# Side-chain changes in a nanobody designed against a Crp/Fnr family regulator

The target was a bacterial Crp/Fnr family transcriptional regulator.

Target sequence: MPPNPSPEPPDHETDRSPQRPFLSPQEREAINRGRWFAALTPSLRHDIFRLGRVTRYTHGQLIVEQGELAQDWFSCASGAIRFRRTTPSGKQVTLAYVEPGIWVGEAEVLHRGPNTYDAHAHGPTTVLSVAEGVFRQLLRQHPEFGEALLTLQARRMRYLYWMMEDMATLPLRARLAKQLLHVLRRFGERAAVPGQRGPIGLSLVQDELAQLLGGSRQRINVELKWMEREGIIGIHQRNIVVYQQDQLEALAQQEGPDGRS

Starting nanobody, numbered sequentially along the chain: QWQLVESGGGLVQAGGSLRLSCTASGFSVRVYVMAWYRQTAGNEREWVAFITSRGSTEYAKSVKGRFTISRDNAKNTVYLQMNSLKPEDTAVYYCATIDPYNFIDEHDHWGQGTPVTVSS

Computed backbone of the complex, before any changes:
Amino acid sequence: MPPNPSPEPPDHETDRSPQRPFLSPQEREAINRGRWFAALTPSLRHDIFRLGRVTRYTHGQLIVEQGELAQDWFSCASGAIRFRRTTPSGKQVTLAYVEPGIWVGEAEVLHRGPNTYDAHAHGPTTVLSVAEGVFRQLLRQHPEFGEALLTLQARRMRYLYWMMEDMATLPLRARLAKQLLHVLRRFGERAAVPGQRGPIGLSLVQDELAQLLGGSRQRINVELKWMEREGIIGIHQRNIVVYQQDQLEALAQQEGPDGRS
Amino acid sequence: QWQLVESGGGLVQAGGSLRLSCTASGFSVRVYVMAWYRQTAGNEREWVAFITSRGSTEYAKSVKGRFTISRDNAKNTVYLQMNSLKPEDTAVYYCATIDPYNFIDEHDHWGQGTPVTVSS
């Protein structure tokens, strides 16, 4: 008589020790979809995966601390990373949300200076990191890597100039509309109803939007409530749903009152 | 879903002209920086031109004065008028969106490309 199979203890108790050191297929695919990364040579991409280290974070965990010596070049493989700087006056400014496939930290590693930002996990987040020593080894071993990094930095500088133009010339409502469209494009779920987008899968708090846009929390709230009253968006428990993408796009085009176009 | 579709490529003799079109669906071209890139076999894509949401334009040195980027918001379409074409302009031309509000972002949308051949 075969005995009843007893329940095995979960094999995964031993597998739940601290970290799985490799990317899932989905996480690897997310990095491979990064346009800059995909344009690297196959041998360089292989070495980055082989020599990189995988770390997984829960929401709010610190990844990089402002003021500490920069040690890693890294990418988001799943989740998102919030970059935030504390100014000398103590104000916090969110610089970016880094999504899967995006590489950051190279400027700080190359400079060999302190991090100019904090980075925290936003939601459950997986990071692929390349330590400075390995990063410099890759620079020596792959002649094309340095030029790829210069091209990346040049593009980022150009995009920053365009954003600065908007901050100098667009009213807050237009800038808020652009930011909502950006977040919707990157993180929002596709809606079943044509012309409606959301929910935005990344929780947006009103203070964080104020920090991103350089406005006060009170002014951001006024604009968000106006958009909600107009039926353009809905606000539910720190989530924003865009109901009328066309109207949000029209707001994004409005100029300041000086008549310049 | 968001898409960009290029058209208007073909064969043209040196000194001739072509107009490329890039029609977007799923989003409005007026909100983003729209750009043209080109790629020859065995080389990286090179930037050709962009037009900002504000209407400002910039051009690569190799095409400035010969190429004009423009946008028709009603048709949700971006154009590249290419004049005084040279054999070195032969490439596959790609349309792309750029969102400056994520200046670290590499996940622009791209079209499939339209080939242009300039014969001598």
């Amino acid at each position: 008589m075969p005995p009843n199979p007893s329940p095995e203890p979960p094999d995964h108790e031993t597998d739940r020790s601290p970290q799985r050191p490799f990317l899932s297929p989905q996480e690897r695919e997310a990095i491979n979809r990064g346009r800059w990364f995909a344009a690297l040579t196959p041998s360089l991409r292989h070495d980055i995966f082989r020599l990189g280290r995988v770390t997984r974070y829960t929401h709010g965990q610190l990844i990089v601390e402002q003021g500490e010596l920069a040690q890693d070049w890294f990418s988001c493989a799943s989740g998102a990373i919030r970059f935030r700087r504390t100014t000398p006056s103590g104000k916090q400014v969110t610089l970016a949300y880094v999504e899967p496939g995006i590489w950051v930290g190279e400027a700080e590693v190359l400079h060999r200076g302190p991090n100019t930002y904090d980075a925290h996990a936003h939601g459950p987040t997986t990071v692929l990191s390349v330590a400075e020593g390995v990063f410099r080894q890759l620079l020596r071993q792959h002649p094309e890597f340095g030029e790829a990094l210069l091209t990346l930095q040049a593009r980022r500088m150009r995009y920053l100039y365009w954003m600065m133009e908007d901050m100098a010339t667009l009213p807050l409502r237009a800038r808020l509309a652009k930011q909502l469209l950006h977040v919707l494009r990157r993180f929002g779920e596709r809606a079943a109803v044509p012309g409606q987008r959301g929910p935005i899968g990344l929780s947006l708090v009103q203070d964080e939007l104020a920090q991103l846009l350089g406005g006060s929390r009170q002014r951001i709230n006024v604009e968000l409530k106006w958009m909600e009253r107009e039926g353009i968006i809905g606000i539910h428990q720190r989530n924003i749903v865009v109901y009328q993408q066309d109207q949000l796009e029209a707001l994004a085009q409005q100029e300041g009152p000086d008549g310049r176009s | 879903q968001w898409q960009l579709v290029e058209s208007g490529g073909g064969l043209v003799q040196a000194g001739g002209s072509l107009r490329l079109s890039c029609t977007a669906s799923g989003f409005s071209v007026r909100v983003y920086v729209m750009a043209w890139y080109r790629q020859t076999a065995g080389n990286e894509r090179e930037w050709v031109a962009f037009i900002t949401s504000r209407g400002s334009t910039e051009y690569a040195k190799s095409v400035k004065g010969r190429f004009t980027i423009s946008r028709d918001n009603a048709k949700n379409t971006v154009y590249l008028q290419m004049n005084s074409l040279k054999p070195e302009d032969t490439a596959v031309y790609y349309c792309a969106t750029i969102d400056p509000y994520n200046f670290i972002d590499e996940h622009d949308h791209w079209g499939q490309g339209t080939p242009v051949t300039v014969s001598s």

Nothing here was measured; the structures and binding outcomes are all predictions.

## Step 1: Aspartate 105 to asparagine

Of the two, the starting design and the variant changing aspartate 105 to asparagine, the better predicted binder was the variant. In the nanobody's CDR3 loop, Asp105 had formed a salt bridge with target Arg186 but lay close to the negative target Glu99. Neutral Asn105 instead hydrogen-bonded to the target backbone at Tyr97 and Glu99. An amide can donate hydrogen bonds where a carboxylate cannot, and this, with less repulsion, probably outweighed the lost bridge. The variant became the running best.

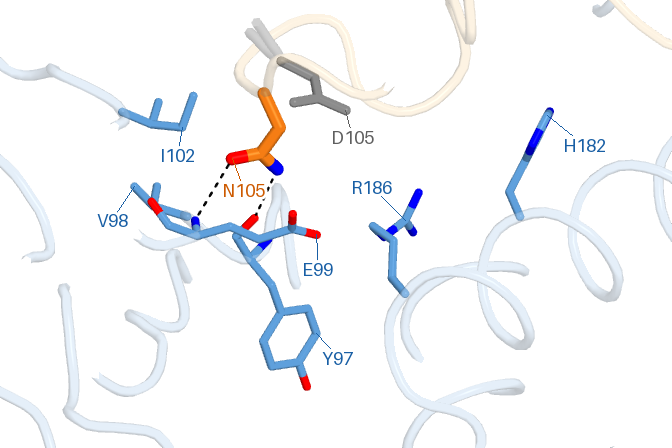
Aspartate 105 (gray) to asparagine (orange), with target residues including Tyr97, Glu99 and Arg186 in blue. Only one of the repeated predictions is pictured each time, with dashes for its possible hydrogen bonds; the description keeps to bonds found in a majority of the models.

## Step 2: Histidine 107 to phenylalanine

Think of histidine 107 to phenylalanine as a neutral change for predicted binding. His107, in CDR3, had hydrogen-bonded to target Glu99 and rested against target Arg186. Phenylalanine, whose ring has no polar atoms, gave up those contacts and leaned on target Arg185. That packing may have offset the loss, but the running best kept histidine.

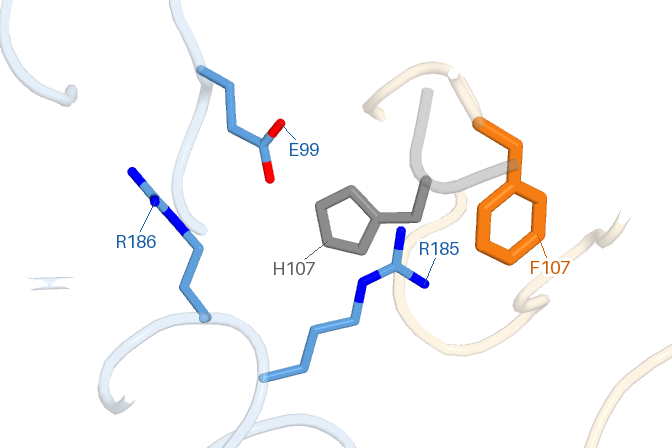
Histidine 107 to phenylalanine, beside target Glu99, Arg185 and Arg186.

## Step 3: Asparagine 102 to aspartate

With asparagine 102 to aspartate, predicted affinity improved over the running best. Asn102, in CDR3, had only grazed target Tyr97, Glu99 and Arg186, whereas Asp102 settled against target His182. Farther along the loop, binder Asp108 gained a salt bridge with target Arg155. Since the change added charge with little difference in size, the target's nearby basic residues may have favored it. Asp102 was carried forward.

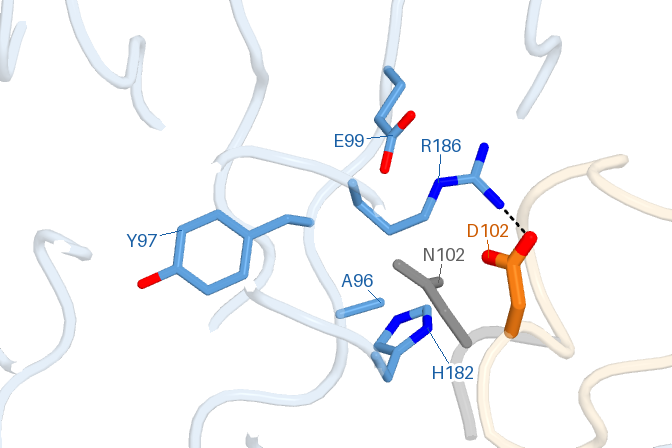
Asparagine 102 to aspartate, near target Tyr97, Glu99, His182 and Arg186.

## Step 4: Isoleucine 104 to valine

Between the running best and the variant changing isoleucine 104 to valine, neither was predicted to bind better. Both CDR3 residues touched target Ala96 and made a backbone hydrogen bond to target Arg156. Valine is one carbon smaller but similarly branched and hydrophobic, which apparently sufficed. Ile104 stayed.

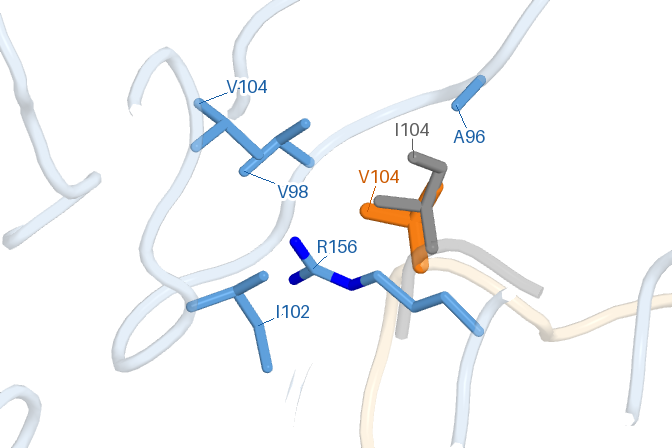
Isoleucine 104 to valine, among target Ala96, Val98, Val104 and Arg156.

## Step 5: Phenylalanine 50 to tryptophan and aspartate 102 to tryptophan

Changing phenylalanine 50 to tryptophan and aspartate 102 to tryptophan amounted to a large downgrade in predicted binding. In CDR2, Trp50 lay against target Arg158 and Trp162, as phenylalanine had. Binder Trp102 kept its contact with target His182 and also reached Ala96, Glu208 and Leu212, while binder Asp108 lost its bridge to target Arg155. Added bulk or the missing charge may have cost more than the new contacts returned, though neither change was tested alone. Both were dropped.

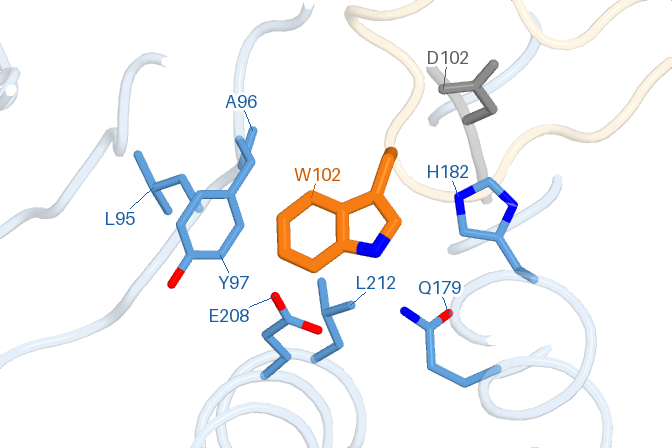
Aspartate 102 to tryptophan, with target Ala96, His182, Glu208 and Leu212.

## Step 6: Tyrosine 32 to valine and isoleucine 104 to leucine

After changing tyrosine 32 to valine and isoleucine 104 to leucine, computed affinity declined from the running best. Tyr32, in CDR1, had no stable partner, and Val32 merely brushed target Arg185. Leu104 retained isoleucine's contacts with target Ala96 and Arg156, but binder Asn105 lost a backbone hydrogen bond to target Arg155, and binder Glu106 left target Trp36. Leucine's different branching may have shifted the loop, although the valine could also have been responsible. Neither was kept.

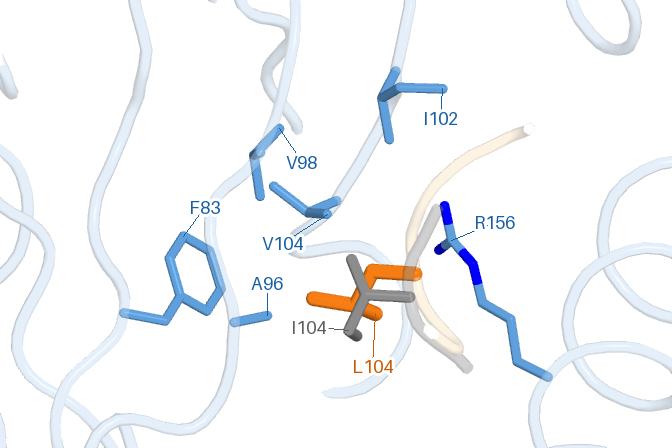
Isoleucine 104 to leucine, among target Phe83, Ala96, Val98 and Arg156.

## Step 7: Arginine 30 to glycine and phenylalanine 103 to tryptophan

Set against the running best, the variant changing arginine 30 to glycine and phenylalanine 103 to tryptophan was the better predicted binder. In CDR1, Arg30 had packed against target Gln253 and made a backbone hydrogen bond to it; Gly30 scarcely reached it.

In CDR3, Phe103 had covered target Tyr159, Leu160 and Met163. Trp103 held these, extended to target Leu95, Ala96 and Arg156, and hydrogen-bonded to the Leu95 backbone. A larger ring with an NH donor seemed suited to this mostly hydrophobic patch, but this step could not divide the credit. Both changes entered the running best.

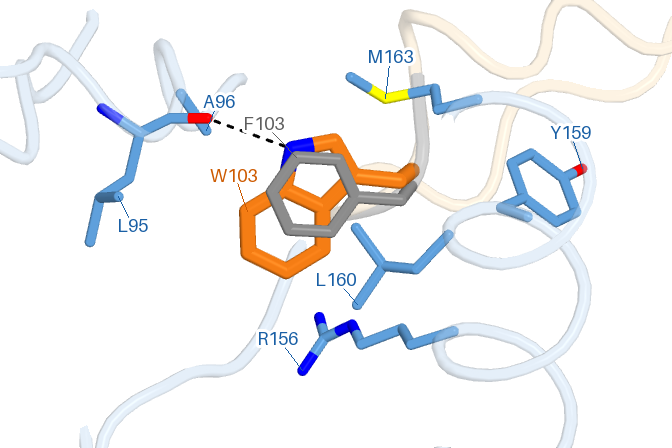
Phenylalanine 103 to tryptophan, with target Leu95, Tyr159, Leu160 and Met163.

## Step 8: Tyrosine 32 to tryptophan

Think of tyrosine 32 to tryptophan as neutral for modelled binding. Tyr32 had only skimmed target Leu181, while Trp32 packed against target Lys178, Leu181 and His182. Nearby, binder Ser28 traded a hydrogen bond with target Glu249 for one with Gln253. The contacts did not explain why the fuller packing brought no benefit, and Tyr32 remained.

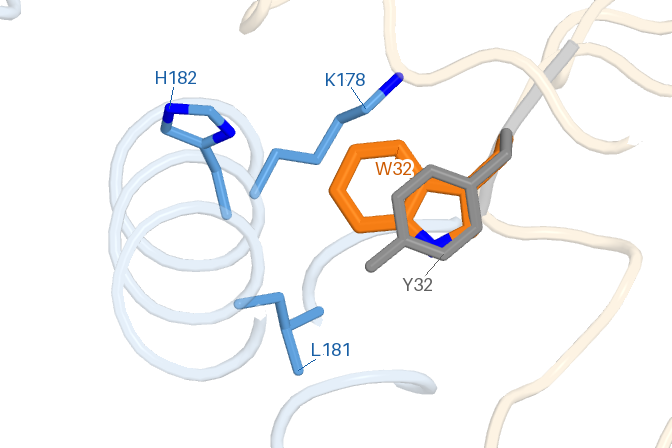
Tyrosine 32 to tryptophan, beside target Lys178, Leu181 and His182.

## Step 9: Arginine 54 to tyrosine and serine 56 to aspartate

With arginine 54 to tyrosine and serine 56 to aspartate, predicted affinity stayed about level with the running best. In CDR2, Tyr54 preserved arginine's contacts with target Glu165, Thr169 and Leu170 and added a hydrogen bond to target Asp166. Binder Asp56, however, replaced serine's hydrogen bond to target Glu165 with a close approach of two negative charges. The effects may have cancelled, and neither change was adopted.

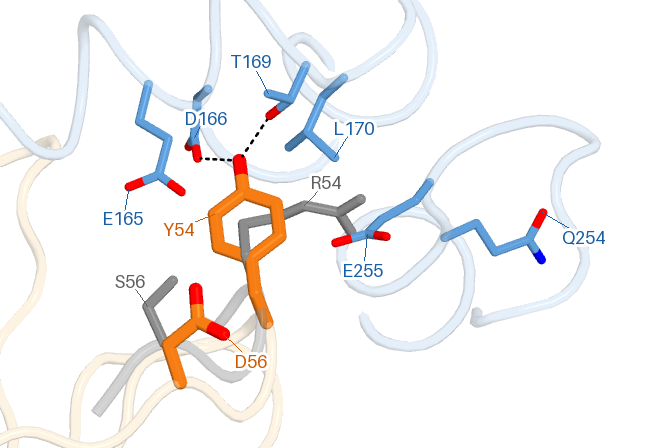
Arginine 54 to tyrosine and serine 56 to aspartate, near target Glu165, Asp166, Thr169 and Leu170.

## Step 10: Valine 31 to tyrosine and asparagine 105 to tyrosine

Of the running best and the variant changing valine 31 to tyrosine and asparagine 105 to tyrosine, the running best was by far the better predicted binder. Val31, in CDR1, had nestled against target Glu249, Ala252 and Gln253, and binder Asn105 had bonded to the target backbone. The variant could not be placed reliably, so its contacts were unknown. Either ring may have been too large for its site. Both changes were discarded.

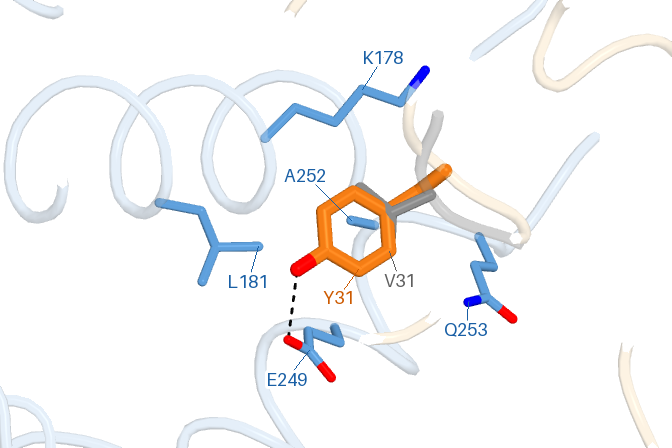
Valine 31 to tyrosine, with target Leu181, Glu249, Ala252 and Gln253.

## Step 11: Histidine 107 to aspartate

Histidine 107 to aspartate counted as a neutral change for predicted binding. His107 had hydrogen-bonded to target Glu99 and Arg186, whereas Asp107 formed salt bridges with target Arg185 and Arg186. Charged groups must shed water to pair, which may be why the bridges offered no advantage. Histidine was retained.

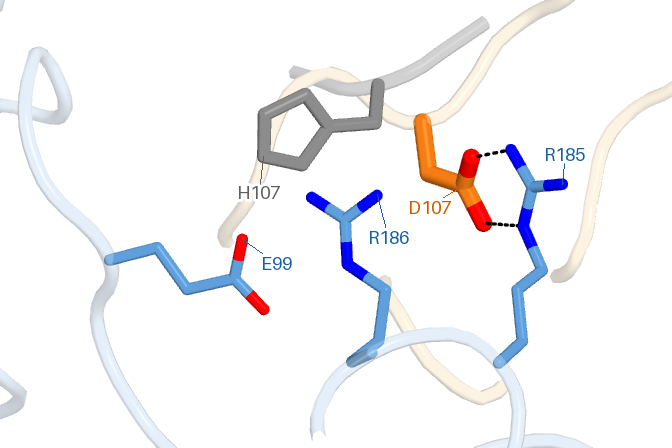
Histidine 107 to aspartate, beside target Glu99, Arg185 and Arg186.

## Step 12: Proline 100 to tyrosine

For proline 100 to tyrosine, computed affinity showed no real departure from the running best. Pro100, in CDR3, had touched only target Trp162. Tyrosine added packing with target Tyr159 and Met163 and hydrogen bonds to target Asp166 and Lys178. Meanwhile, binder Arg54 and Ser56 lost contacts with target Glu165, and binder Trp103 lost packing with target Leu95. Local gains were perhaps paid for elsewhere, and Pro100 stayed.

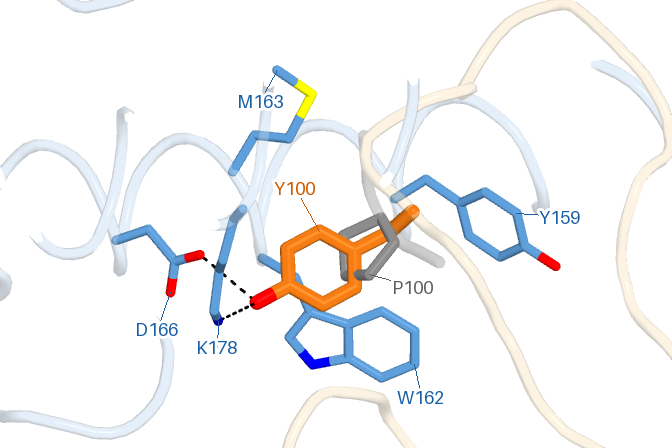
Proline 100 to tyrosine, among target Tyr159, Trp162, Asp166 and Lys178.

## Step 13: Valine 31 to alanine and aspartate 102 to tyrosine

Between the running best and the variant changing valine 31 to alanine and aspartate 102 to tyrosine, predicted binding strongly favored the running best. Ala31 still touched target Glu249 but no longer reached Ala252 or Gln253. Binder Tyr102 lay against target Arg186 instead of His182 and removed a negative charge that had sat near target Glu99. As in step 5, an aromatic residue at 102 accompanied a large decline, though the lost valine packing could also have mattered. Neither change survived.

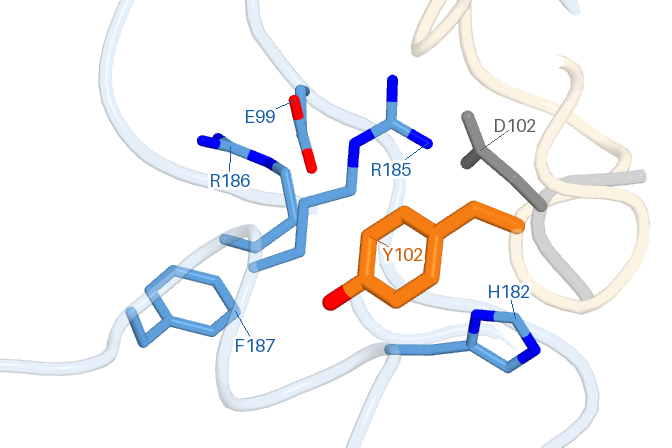
Aspartate 102 to tyrosine, near target Glu99, His182 and Arg186.

## Step 14: Arginine 54 to glutamine

Think of arginine 54 to glutamine as neutral for expected binding. The shorter, uncharged Gln54 stayed against target Leu170 but gave up arginine's packing with target Glu165 and its hydrogen bond to Thr169. Those contacts apparently contributed little overall. The running best kept Arg54.

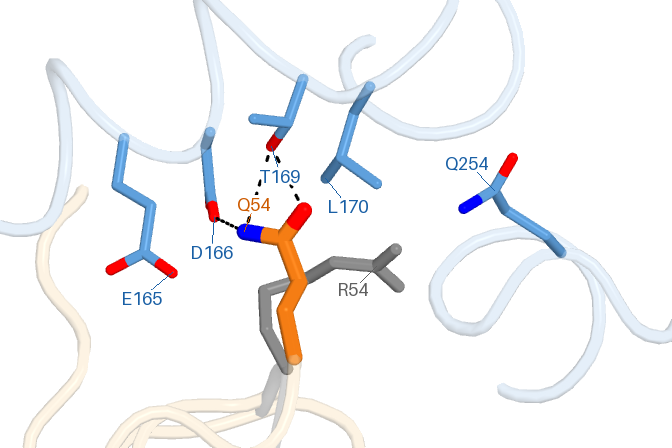
Arginine 54 to glutamine, beside target Glu165, Thr169 and Leu170.

## Step 15: Tryptophan 103 to phenylalanine

With tryptophan 103 to phenylalanine, predicted affinity remained close to that of the running best. Phe103 still covered target Tyr159 and Leu160, but lost the wider packing and the hydrogen bond to target Leu95. This suggested that tryptophan's extra contacts did not alone explain step 7, and that binder Gly30 may have helped in a way the contacts did not reveal. Trp103 stayed.

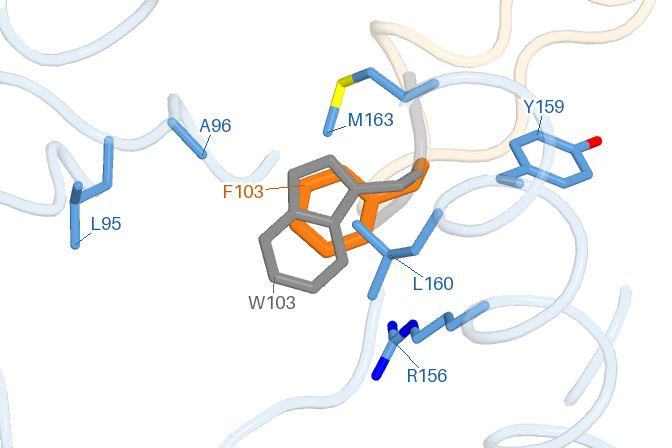
Tryptophan 103 to phenylalanine, with target Leu95, Tyr159, Leu160 and Met163.

## The resulting design and what the predictions favored

The overall best combined arginine 30 to glycine, asparagine 102 to aspartate, phenylalanine 103 to tryptophan and aspartate 105 to asparagine. It was predicted to bind far better than the start, with a confidently modelled interface.

Final sequence: QWQLVESGGGLVQAGGSLRLSCTASGFSVGVYVMAWYRQTAGNEREWVAFITSRGSTEYAKSVKGRFTISRDNAKNTVYLQMNSLKPEDTAVYYCATIDPYDWINEHDHWGQGTPVTVSS

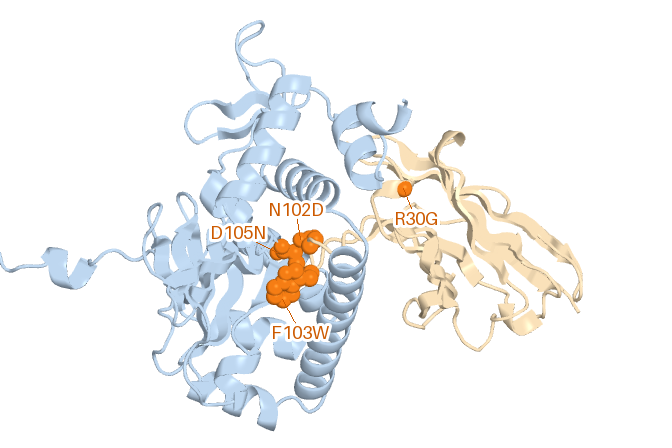
The whole final complex, with the target pale blue, the binder pale orange and side chains that differ from the start as orange spheres.

The predictions favored an interface carried mainly by CDR3. The clearest preferences were asparagine over aspartate at binder position 105, facing the target backbone near Glu99, and aspartate over asparagine at 102, beside target His182. Either tryptophan or phenylalanine served at 103, over target Tyr159 and Leu160, and either isoleucine or valine at 104. In CDR1, the favored design paired Gly30 with a compact, hydrophobic Val31. Binder Val33, Phe50, Thr52, Ile98 and Pro100 surrounded target Trp162, while binder Tyr101 and Asp108, never varied, bonded to target Asp166 and Arg35 respectively.

Binder positions 54, 100 and 107 tolerated quite different side chains. The predictions argued against the paired changes that put aromatic bulk at 102 or 105 while altering Phe50 or Val31, and less strongly against Val32 with Leu104. Extra contacts alone were a poor guide to better predicted binding.